Mutations in a nanobody modelled against a Brevibacillus SH3 domain-containing protein

The target is an SH3 domain-containing protein from Brevibacillus, possibly a single domain of it.

Target sequence: MSNPIQGTVIKRHVTSYPTPIVCNAGDILQIIKEDEQWTGWVWCRNESGLEGWVPKRYLQVNGNLGTVQHEYNSYELTVHIGEDVTITCEESGWFLCINADNQVGWVPCECIQINT

Starting nanobody (VHH), numbered sequentially along the chain: QVQLQESGGGLVQAGGSLRLSCAASGRTFSILAMGWFRQAPGTEREFVAAIYLSSGLTYYADSVKGRFTISIDKAKNTVYLQMNSLKPEDTAVYYCAAITKPSPGGRYDYWGQGTQVTVSS

The two are predicted to dock like this:
């Protein structure tokens, strides 16, 4: 159980809006690509037909299907230099952040300077 | 890695049509999705259309549904945007983009240089 960490945006990040994949525990995803070039992520398709990257450790893999182990929202948060964020978790080079407007989304770790 | 080259832009009268092309080269087997975005001066870049290579499913912004069609020729590694019934508000620089690298939201990580489309009334 980690306390939330505060950070400041040092590099702009803009989300590519149309494809956030959202998964709940127990959902079954089709795994489309899991070759050895990926960095702990798999490209999946949900029941709605949306495709997107999902962290592999969020899935229990059986063949070309993955059972989601806990809630995952792939939404990326648009951030601008100088904004303050609260970091709630880190996954494979991305922070899950909360901005001042209480919007939640993923931001690349390189965009955030952790406050001391 | 991946290079994207757009073509087909130009000046067209309202109600007319254009077909944009985006040729991909380099490590094209790594491409999972391709899309088109556009940006008019003084505005943010906006999504237009995307195609997922594995499923062939397509997605469109509401403002272009029924008028634009995205398609792919996998043998040529080329994506097309057929734009019909063009309106002055479709005037913008159109960018081709591709998803290859992991990101939670499916970030487009390769971008073309853009091609200008101007629709006159």
């Amino acid at each position: 159980m980690s306390n939330p960490i505060q950070g400041t945006v040092i590099k702009r990040h803009v989300t590519s809006y149309p494809t956030p994949i959202v998964c709940n525990a127990g959902d079954i995803l089709q795994i489309i690509k899991e070759d050895e070039q990926w960095t702990g992520w798999v490209w999946c398709r949900n029941e709605s037909g949306l495709e997107g990257w999902v962290p592999k450790r969020y899935l229990q893999v059986n063949g070309n299907l993955g059972t989601v182990q806990h809630e995952y929202n792939s939404y990326e948060l648009t951030v601008h230099i100088g904004e303050d964020v609260t970091i709630t978790c880190e996954e494979s080079g991305w922070f899950l952040c909360i901005n001042a407007d209480n919007q939640v989304g993923w931001v690349p770790c390189e965009c955030i300077q952790i406050n001391t | 890695q991946v290079q994207l080259q757009e073509s087909g832009g130009g000046l067209v009268q309202a109600g007319g049509s254009l077909r944009l092309s985006c040729a991909a080269s380099g490590r094209t087997f790594s491409i999972l999705a391709m899309g088109w975005f556009r940006q008019a001066p003084g505005t943010e870049r906006e999504f237009v259309a995307a195609i997922y290579l594995s499923s062939g499913l397509t997605y469109y912004a509401d403002s272009v549904k029924g008028r634009f069609t995205i398609s792919i020729d996998k043998a040529k590694n080329t994506v097309y945007l057929q734009m019909n019934s063009l309106k002055p508000e479709d005037t913008a620089v159109y960018y081709c983009a591709a998803i290859t690298k992991p990101s939670p939201g499916g970030r487009y990580d390769y971008w073309g240089q853009g091609t200008q489309v101007t629709v006159s009334s």

All structures and binding outcomes described here come from computational prediction, and none has been measured in an assay.

Variant 1 combines Phe29Met and Leu32Val in CDR1 with Tyr52Phe in CDR2, and predicted binding is essentially unchanged. The backbone of Met29 forms a hydrogen bond with target Lys33, which Phe29 only grazes. Val32 keeps the leucine's contacts with target Trp43 and Trp53, while Phe52 still lies against target Trp43 and Glu51 and adds Leu50. Binder Ile99, however, loses touch with target Trp43. These conservative exchanges may simply balance out, and the starting design remains the template, the best design so far.

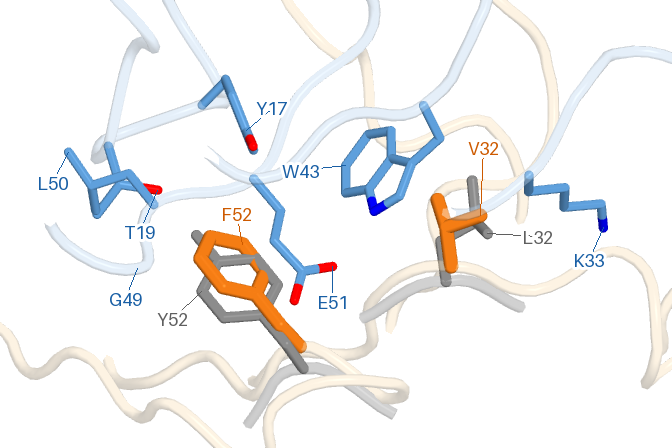
Tyr52Phe and Leu32Val near target Lys33, Trp43, Leu50 and Glu51, with old side chains in gray, new ones in orange and target residues in blue. Only one of the repeated predictions is pictured each time, with dashes for its possible hydrogen bonds; a bond that most other predictions lack is treated as absent in the text.

Variant 2, with Phe29Leu, Ser30Tyr and Ser55Thr, is a poorer predicted binder. In the template, the two CDR1 residues only brush target Lys33, whereas Ser55 in CDR2 hydrogen-bonds to target Glu51. Threonine keeps a hydroxyl, but its added methyl group could disturb that bond's geometry. The variant cannot be placed reliably on the target, so its contacts are unknown and no single mutation can be blamed.

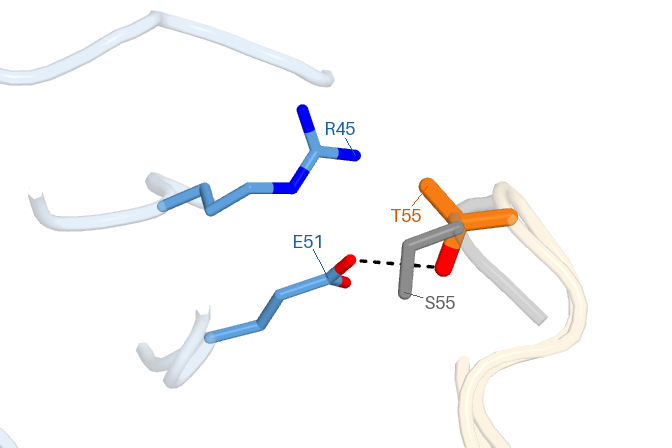
Ser55Thr beside target Arg45 and Glu51.

Variant 3 carries only Ile99Tyr, in CDR3, and is predicted to bind more weakly. Ile99 rests against the indole ring of target Trp43. No dependable complex emerges with tyrosine, which suggests that a long, rigid ring with a polar tip fits badly where a compact aliphatic group sits.

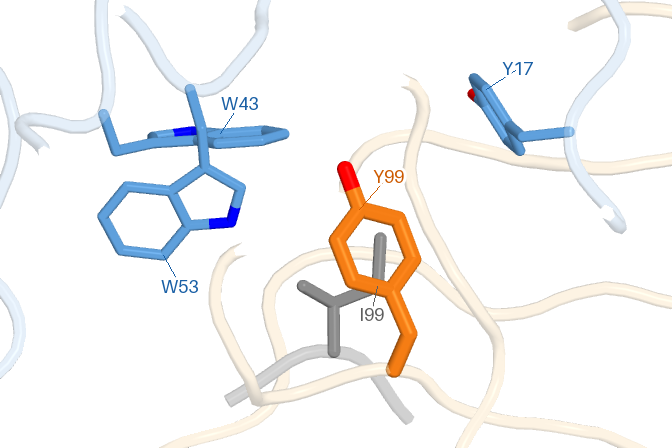
Ile99Tyr with target Tyr17, Trp43 and Trp53.

In variant 4, Ser30Arg, Tyr59Thr and Pro104Tyr together are predicted to diminish binding sharply. Ser30 is peripheral, and Tyr59 in CDR2 leans on target Leu50. Pro104 in CDR3 is much more involved, nestling among target Trp41, Ser74, Trp94 and Trp106 while its backbone hydrogen-bonds to Ser74. Proline offers a small nonpolar ring to aromatic faces and also restrains the loop, so its loss is a plausible cause, although it is not isolated and the variant's position is uncertain.

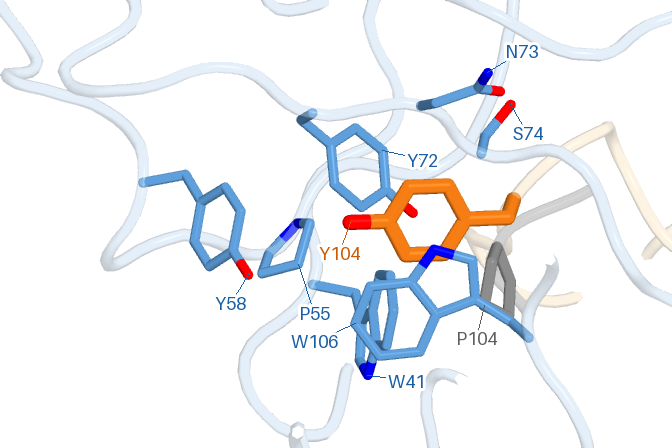
Pro104Tyr, laid onto the template's pose, among target Trp41, Tyr72, Ser74 and Trp106.

Pro102Ile alone, in CDR3, makes variant 5 a poorer predicted binder. Pro102 contacts target Trp41 and Trp53, and with isoleucine there the model finds no convincing arrangement. Because both side chains are nonpolar, hydrophobicity is apparently not enough. The ring's shape or its hold on the backbone probably matters.

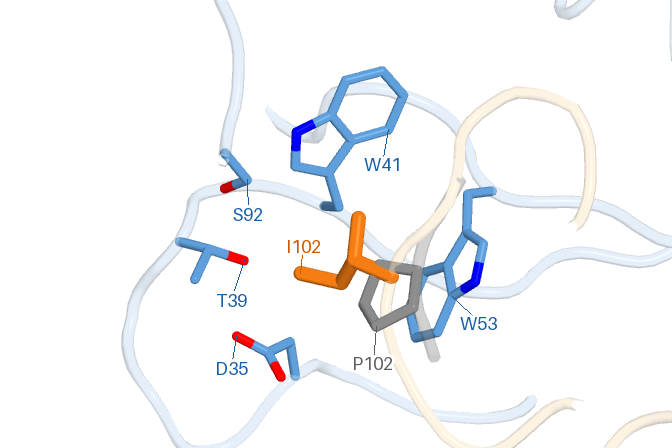
Pro102Ile next to target Trp41 and Trp53.

Variant 6 introduces Leu32Asn in CDR1 and is predicted to bind more tightly. Leucine touches target Trp43 and Trp53. Asparagine gives up Trp53 but stays against Trp43 and hydrogen-bonds to target Lys33, and binder Tyr108 now reaches target Tyr17. The position lies where an aromatic surface meets a charged side chain, and a small amide may serve both neighbours in a way that leucine and valine cannot. This variant becomes the template.

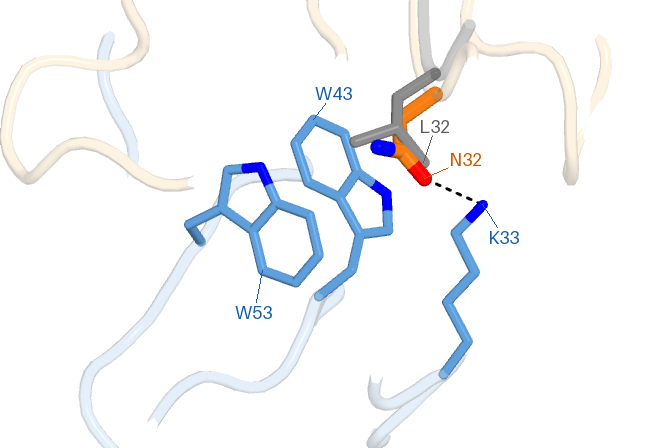
Leu32Asn with target Lys33, Trp43 and Trp53.

Variant 7 adds Arg107Asn in CDR3, with no appreciable effect on predicted binding. Arginine lies along target Trp94, whereas asparagine hydrogen-bonds to the backbone of target Ser16. The backbone of binder Pro104 also loses a hydrogen bond that it makes to target Tyr72 in this template. The exchange appears roughly even, and the mutation is not carried forward.

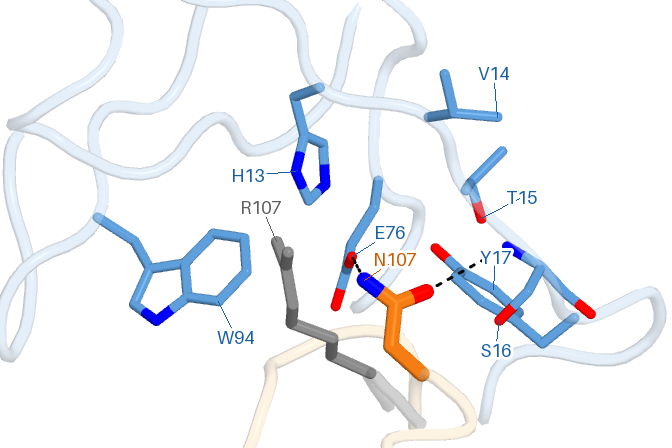
Arg107Asn near target Ser16, Tyr17 and Trp94.

Variant 8 alters CDR3 with Pro102Tyr, Ser103Asp and Gly105Tyr, and is a much poorer predicted binder. In the current template, Pro102 meets target Trp38, Trp41 and Trp53, Ser103 touches target Trp94, and Gly105 skims target Tyr17, Ser74 and Glu76. The variant has no trustworthy placement. Two large rings and a carboxylate may crowd this tryptophan-rich surface, and replacing both a proline and a glycine could reshape the loop.

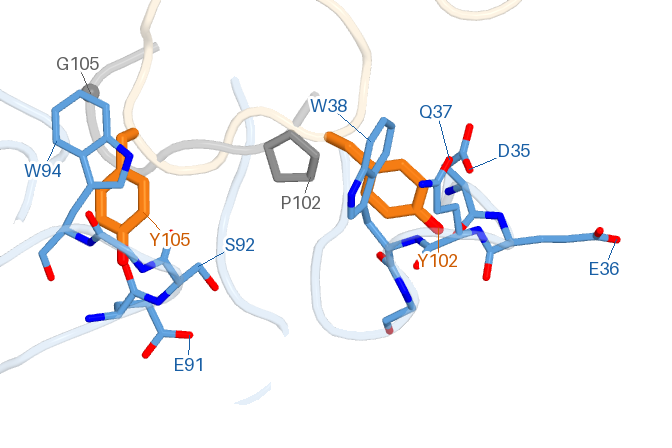
Gly105Tyr and Pro102Tyr, superimposed on the template's pose, near target Trp38, Glu91 and Trp94.

With Ala33Leu, Tyr52Lys and Tyr108Leu, one in each CDR, variant 9 is predicted to bind far more weakly. Binder Ala33 sits against target Trp43 and may have little room to grow. Tyr52 contacts target Leu50 and Glu51 and hydrogen-bonds to Tyr17 and the Glu51 backbone, while binder Tyr108 also touches Tyr17. Lysine might seem a natural partner for Glu51, but it lacks the ring's flat surface. The complex is too uncertain to show which change matters most.

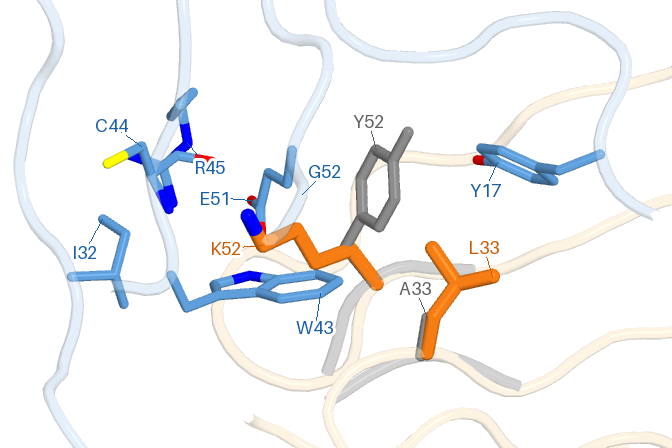
Tyr52Lys and Ala33Leu, overlaid on the template's pose, with target Tyr17, Trp43 and Glu51.

Ser54Thr, Ser103Asp and Arg107Lys, combined in variant 10, are predicted to diminish binding greatly. Ser54 in CDR2 hydrogen-bonds to target Arg45 and Glu51, and binder Ser103 and Arg107 both contact target Trp94. No reliable new contacts are available. Since position 107 tolerates asparagine, suspicion falls more on the branched threonine or on an aspartate close to target Glu76, although lysine is not cleared.

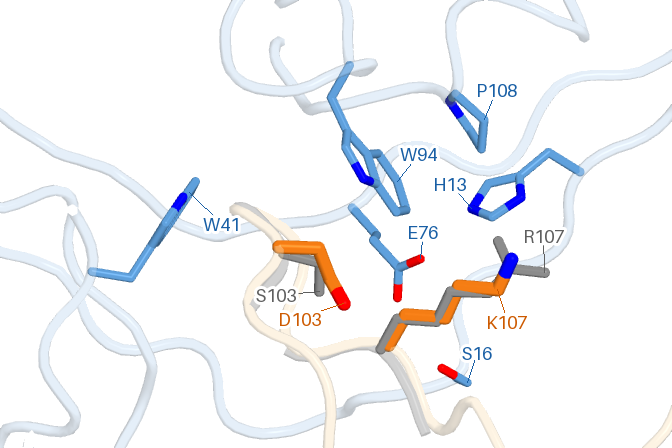
Ser103Asp and Arg107Lys near target Glu76 and Trp94.

Variant 11 contains Ser30Asn, Tyr52Asn and Lys101Arg, and is a far poorer predicted binder, with no well-defined position on the target. Ser30 has no consistent contact to lose. Asparagine at 52 removes the ring beside target Leu50 and Glu51, and arginine at 101 enlarges a CDR3 side chain that lies against target Trp38. Either change could contribute.

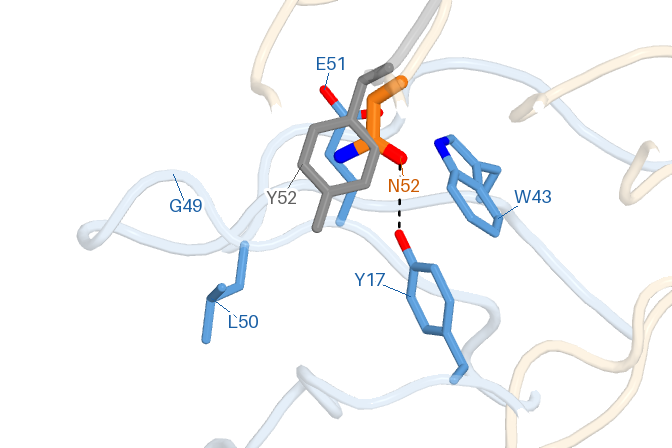
Tyr52Asn with target Tyr17, Trp43, Leu50 and Glu51.

Variant 12, bearing Ile99Leu, Thr100Ala and Pro102Glu in CDR3, is predicted to bind much more weakly. In the template, Ile99 touches target Trp43, the Thr100 backbone hydrogen-bonds to target Trp53, and Pro102 occupies its tryptophan cluster. The variant's binding mode is unresolved. A flexible, charged glutamate among indole rings looks the least suitable change, consistent with the cost of replacing this proline alone, but the other two may add to it.

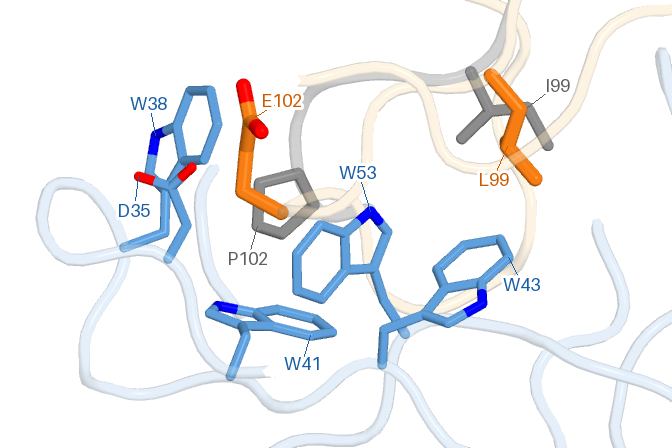
Pro102Glu and Ile99Leu, laid onto the template's pose, with target Trp38, Trp41, Trp43 and Trp53.

Tyr52His, Tyr59Trp and Ser103His make variant 13 a poorer predicted binder. His52 keeps the contacts with target Leu50 and Glu51 but loses the hydrogen bond to Tyr17. Trp59 retains target Leu50 and trades a hydrogen bond to the Gly49 backbone for bonding and packing with Thr19. His103 only grazes target Trp41, Trp53 and Trp94, where serine sits firmly against Trp94. Binder Phe29, Ser55 and Leu57 gain contacts with target Lys33, Glu51 and Gly49, respectively, so the contacts alone do not clearly explain the decline.

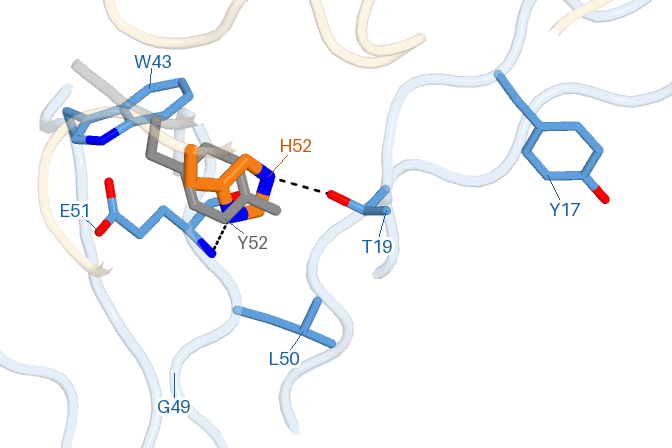
Tyr52His beside target Tyr17, Trp43, Leu50 and Glu51.

Variant 14 combines Leu57Lys and Tyr59Glu in CDR2 with Gly106Ile in CDR3, and is predicted to bind far more tightly. Leu57 hardly reaches target Gly49, whereas lysine hydrogen-bonds to the backbone of target Ser48. Glu59 leaves target Gly49 and Leu50 to lie along Tyr17, Pro18 and Thr19, hydrogen-bonding to both the backbone and side chain of Thr19. Gly106 makes only glancing contact, but isoleucine fits against target Ser16, Tyr17 and Pro20, with its backbone bonded to target Glu76.

Elsewhere, the backbones of binder Phe29 and Ile31 bond to target Lys33, and binder Ala50 takes over from framework Phe47 against target Pro18. Binder Pro104 loses its contacts with target Trp41 and Tyr72. The gain plausibly comes from holding the target's Ser16 to Pro20 loop with both CDR2 and CDR3, though no mutation can be credited individually. All three are carried into the new template.

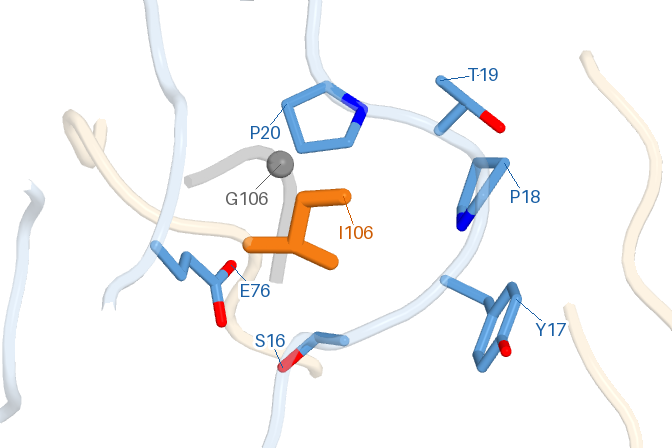
Gly106Ile with target Ser16, Tyr17, Pro20 and Glu76.

In variant 15, Tyr52Lys, Pro102Tyr and Tyr108Leu are predicted to diminish binding severely. Tyr52 now spans target Pro18, Trp43 and Glu51, Pro102 remains among the target's tryptophans, and binder Tyr108 lies against target Tyr17 and hydrogen-bonds to its backbone. No credible complex is obtained, perhaps because three well-seated rings are replaced at once.

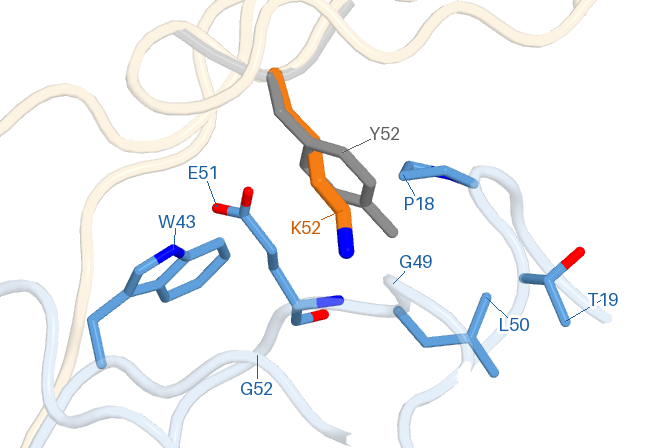
Tyr52Lys, superimposed on the template's pose, near target Pro18, Trp43 and Glu51.

Variant 16 differs only by Ala50Gly in CDR2 and is a much poorer predicted binder. The alanine methyl group touches target Pro18, while glycine makes no lasting contact. Binder Tyr52 shifts from Pro18 to target Leu50, binder Ile106 loses target Ser16, and Arg107 loses the salt bridge it makes with target Glu110 in this template. Renewed contacts of binder Phe47 with Pro18 and binder Pro104 with target Trp41 do not compensate. The methyl group seems to help seat the target loop, and glycine may also loosen the binder's backbone.

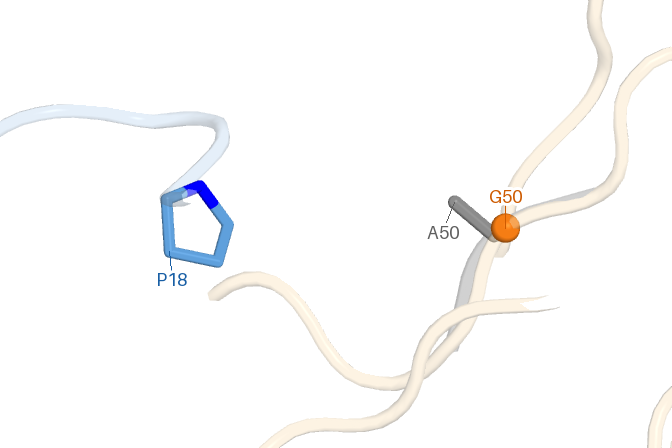
Ala50Gly opposite target Pro18.

Tyr52Asn on its own, in variant 17, is predicted to weaken binding. Asparagine still touches target Glu51 but loses Pro18, Trp43 and the hydrogen bond to the Glu51 backbone. Binder Ala50 and Ile99 also part from target Pro18 and Trp43, despite new contacts of binder Arg27 with target Gln37 and Ser54 with Glu51. Given that phenylalanine is tolerated in variant 1, a broad aromatic ring is probably what this position needs.

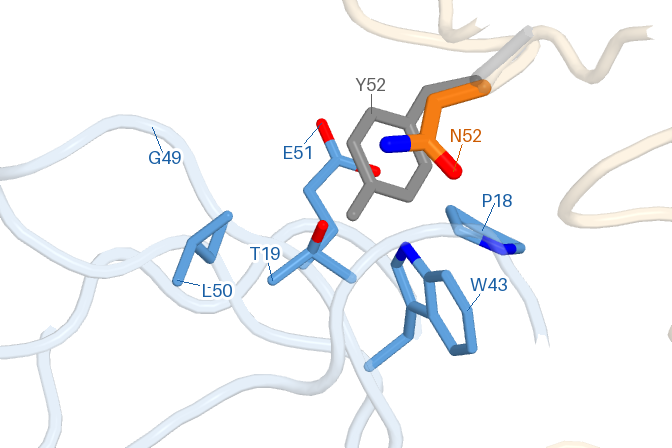
Tyr52Asn with target Pro18, Trp43, Leu50 and Glu51.

Variant 18 introduces Ala50Lys, Pro102Lys and Arg107Lys, and is predicted to bind far more weakly. Long, charged side chains replace the methyl group against target Pro18 and the proline among target Trp38, Trp41 and Trp53. Lys107 could in principle keep the salt bridge to target Glu110, but the variant's placement is too doubtful to tell. The first two positions are each sensitive when mutated alone, making them the likelier causes.

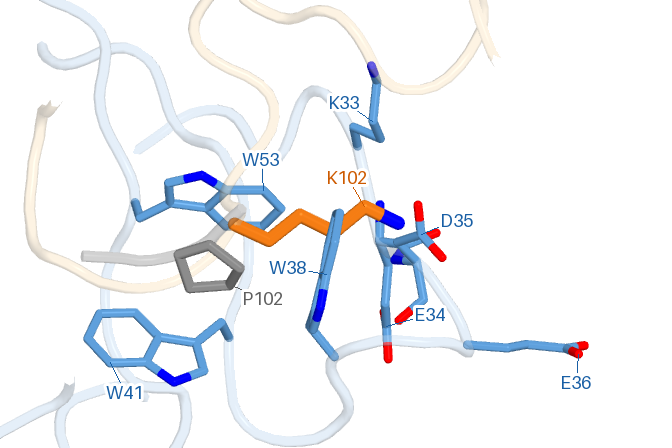
Pro102Lys, overlaid on the template's pose, near target Asp35, Trp38, Trp41 and Trp53.

The best design overall is variant 14, which carries Leu32Asn, Leu57Lys, Tyr59Glu and Gly106Ile. It is a far better predicted binder than the starting nanobody, and its interface is modelled with confidence.

Final sequence: QVQLQESGGGLVQAGGSLRLSCAASGRTFSINAMGWFRQAPGTEREFVAAIYLSSGKTEYADSVKGRFTISIDKAKNTVYLQMNSLKPEDTAVYYCAAITKPSPGIRYDYWGQGTQVTVSS

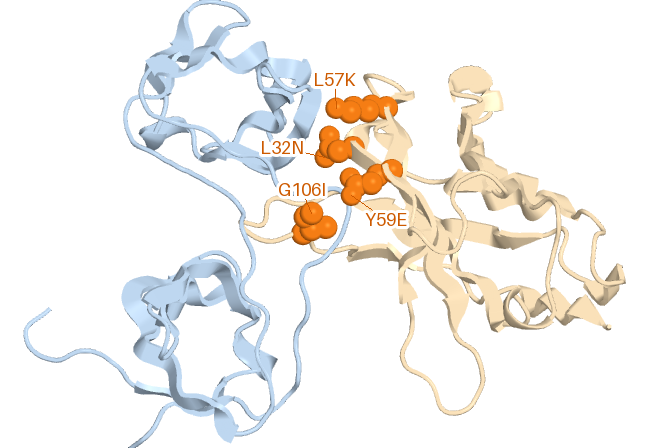
The final complex, with the target in pale blue, the binder in pale orange and side chains that differ from the start as orange spheres.

On the target's tryptophan-rich surface, the predictions favor compact side chains in CDR3: Ile99 against target Trp43, Pro102 among Trp38, Trp41 and Trp53, and Pro104 against Trp94 and Trp106. The support is most direct for Ile99 and Pro102, since Pro104 is changed only in combination. At the edge of this surface, they favor a small amide at binder position 32 that can bond to target Lys33.

Around the target's Ser16 to Pro20 loop, they favor alanine at binder position 50 and a large aromatic ring at 52. They also favor, as a set, a hydrogen-bonding glutamate at 59, a nonpolar isoleucine at 106 and a lysine at 57 reaching the target's Ser48 backbone. Binder Ser54, Ser55 and Tyr108 supply further contacts with target Arg45, Glu51 and Tyr17, respectively, while position 107 shows some latitude. The predictions disfavor removing the methyl group at 50, shrinking the ring at 52, replacing Pro102, and introducing bulky or charged side chains where CDR3 meets the target's tryptophans.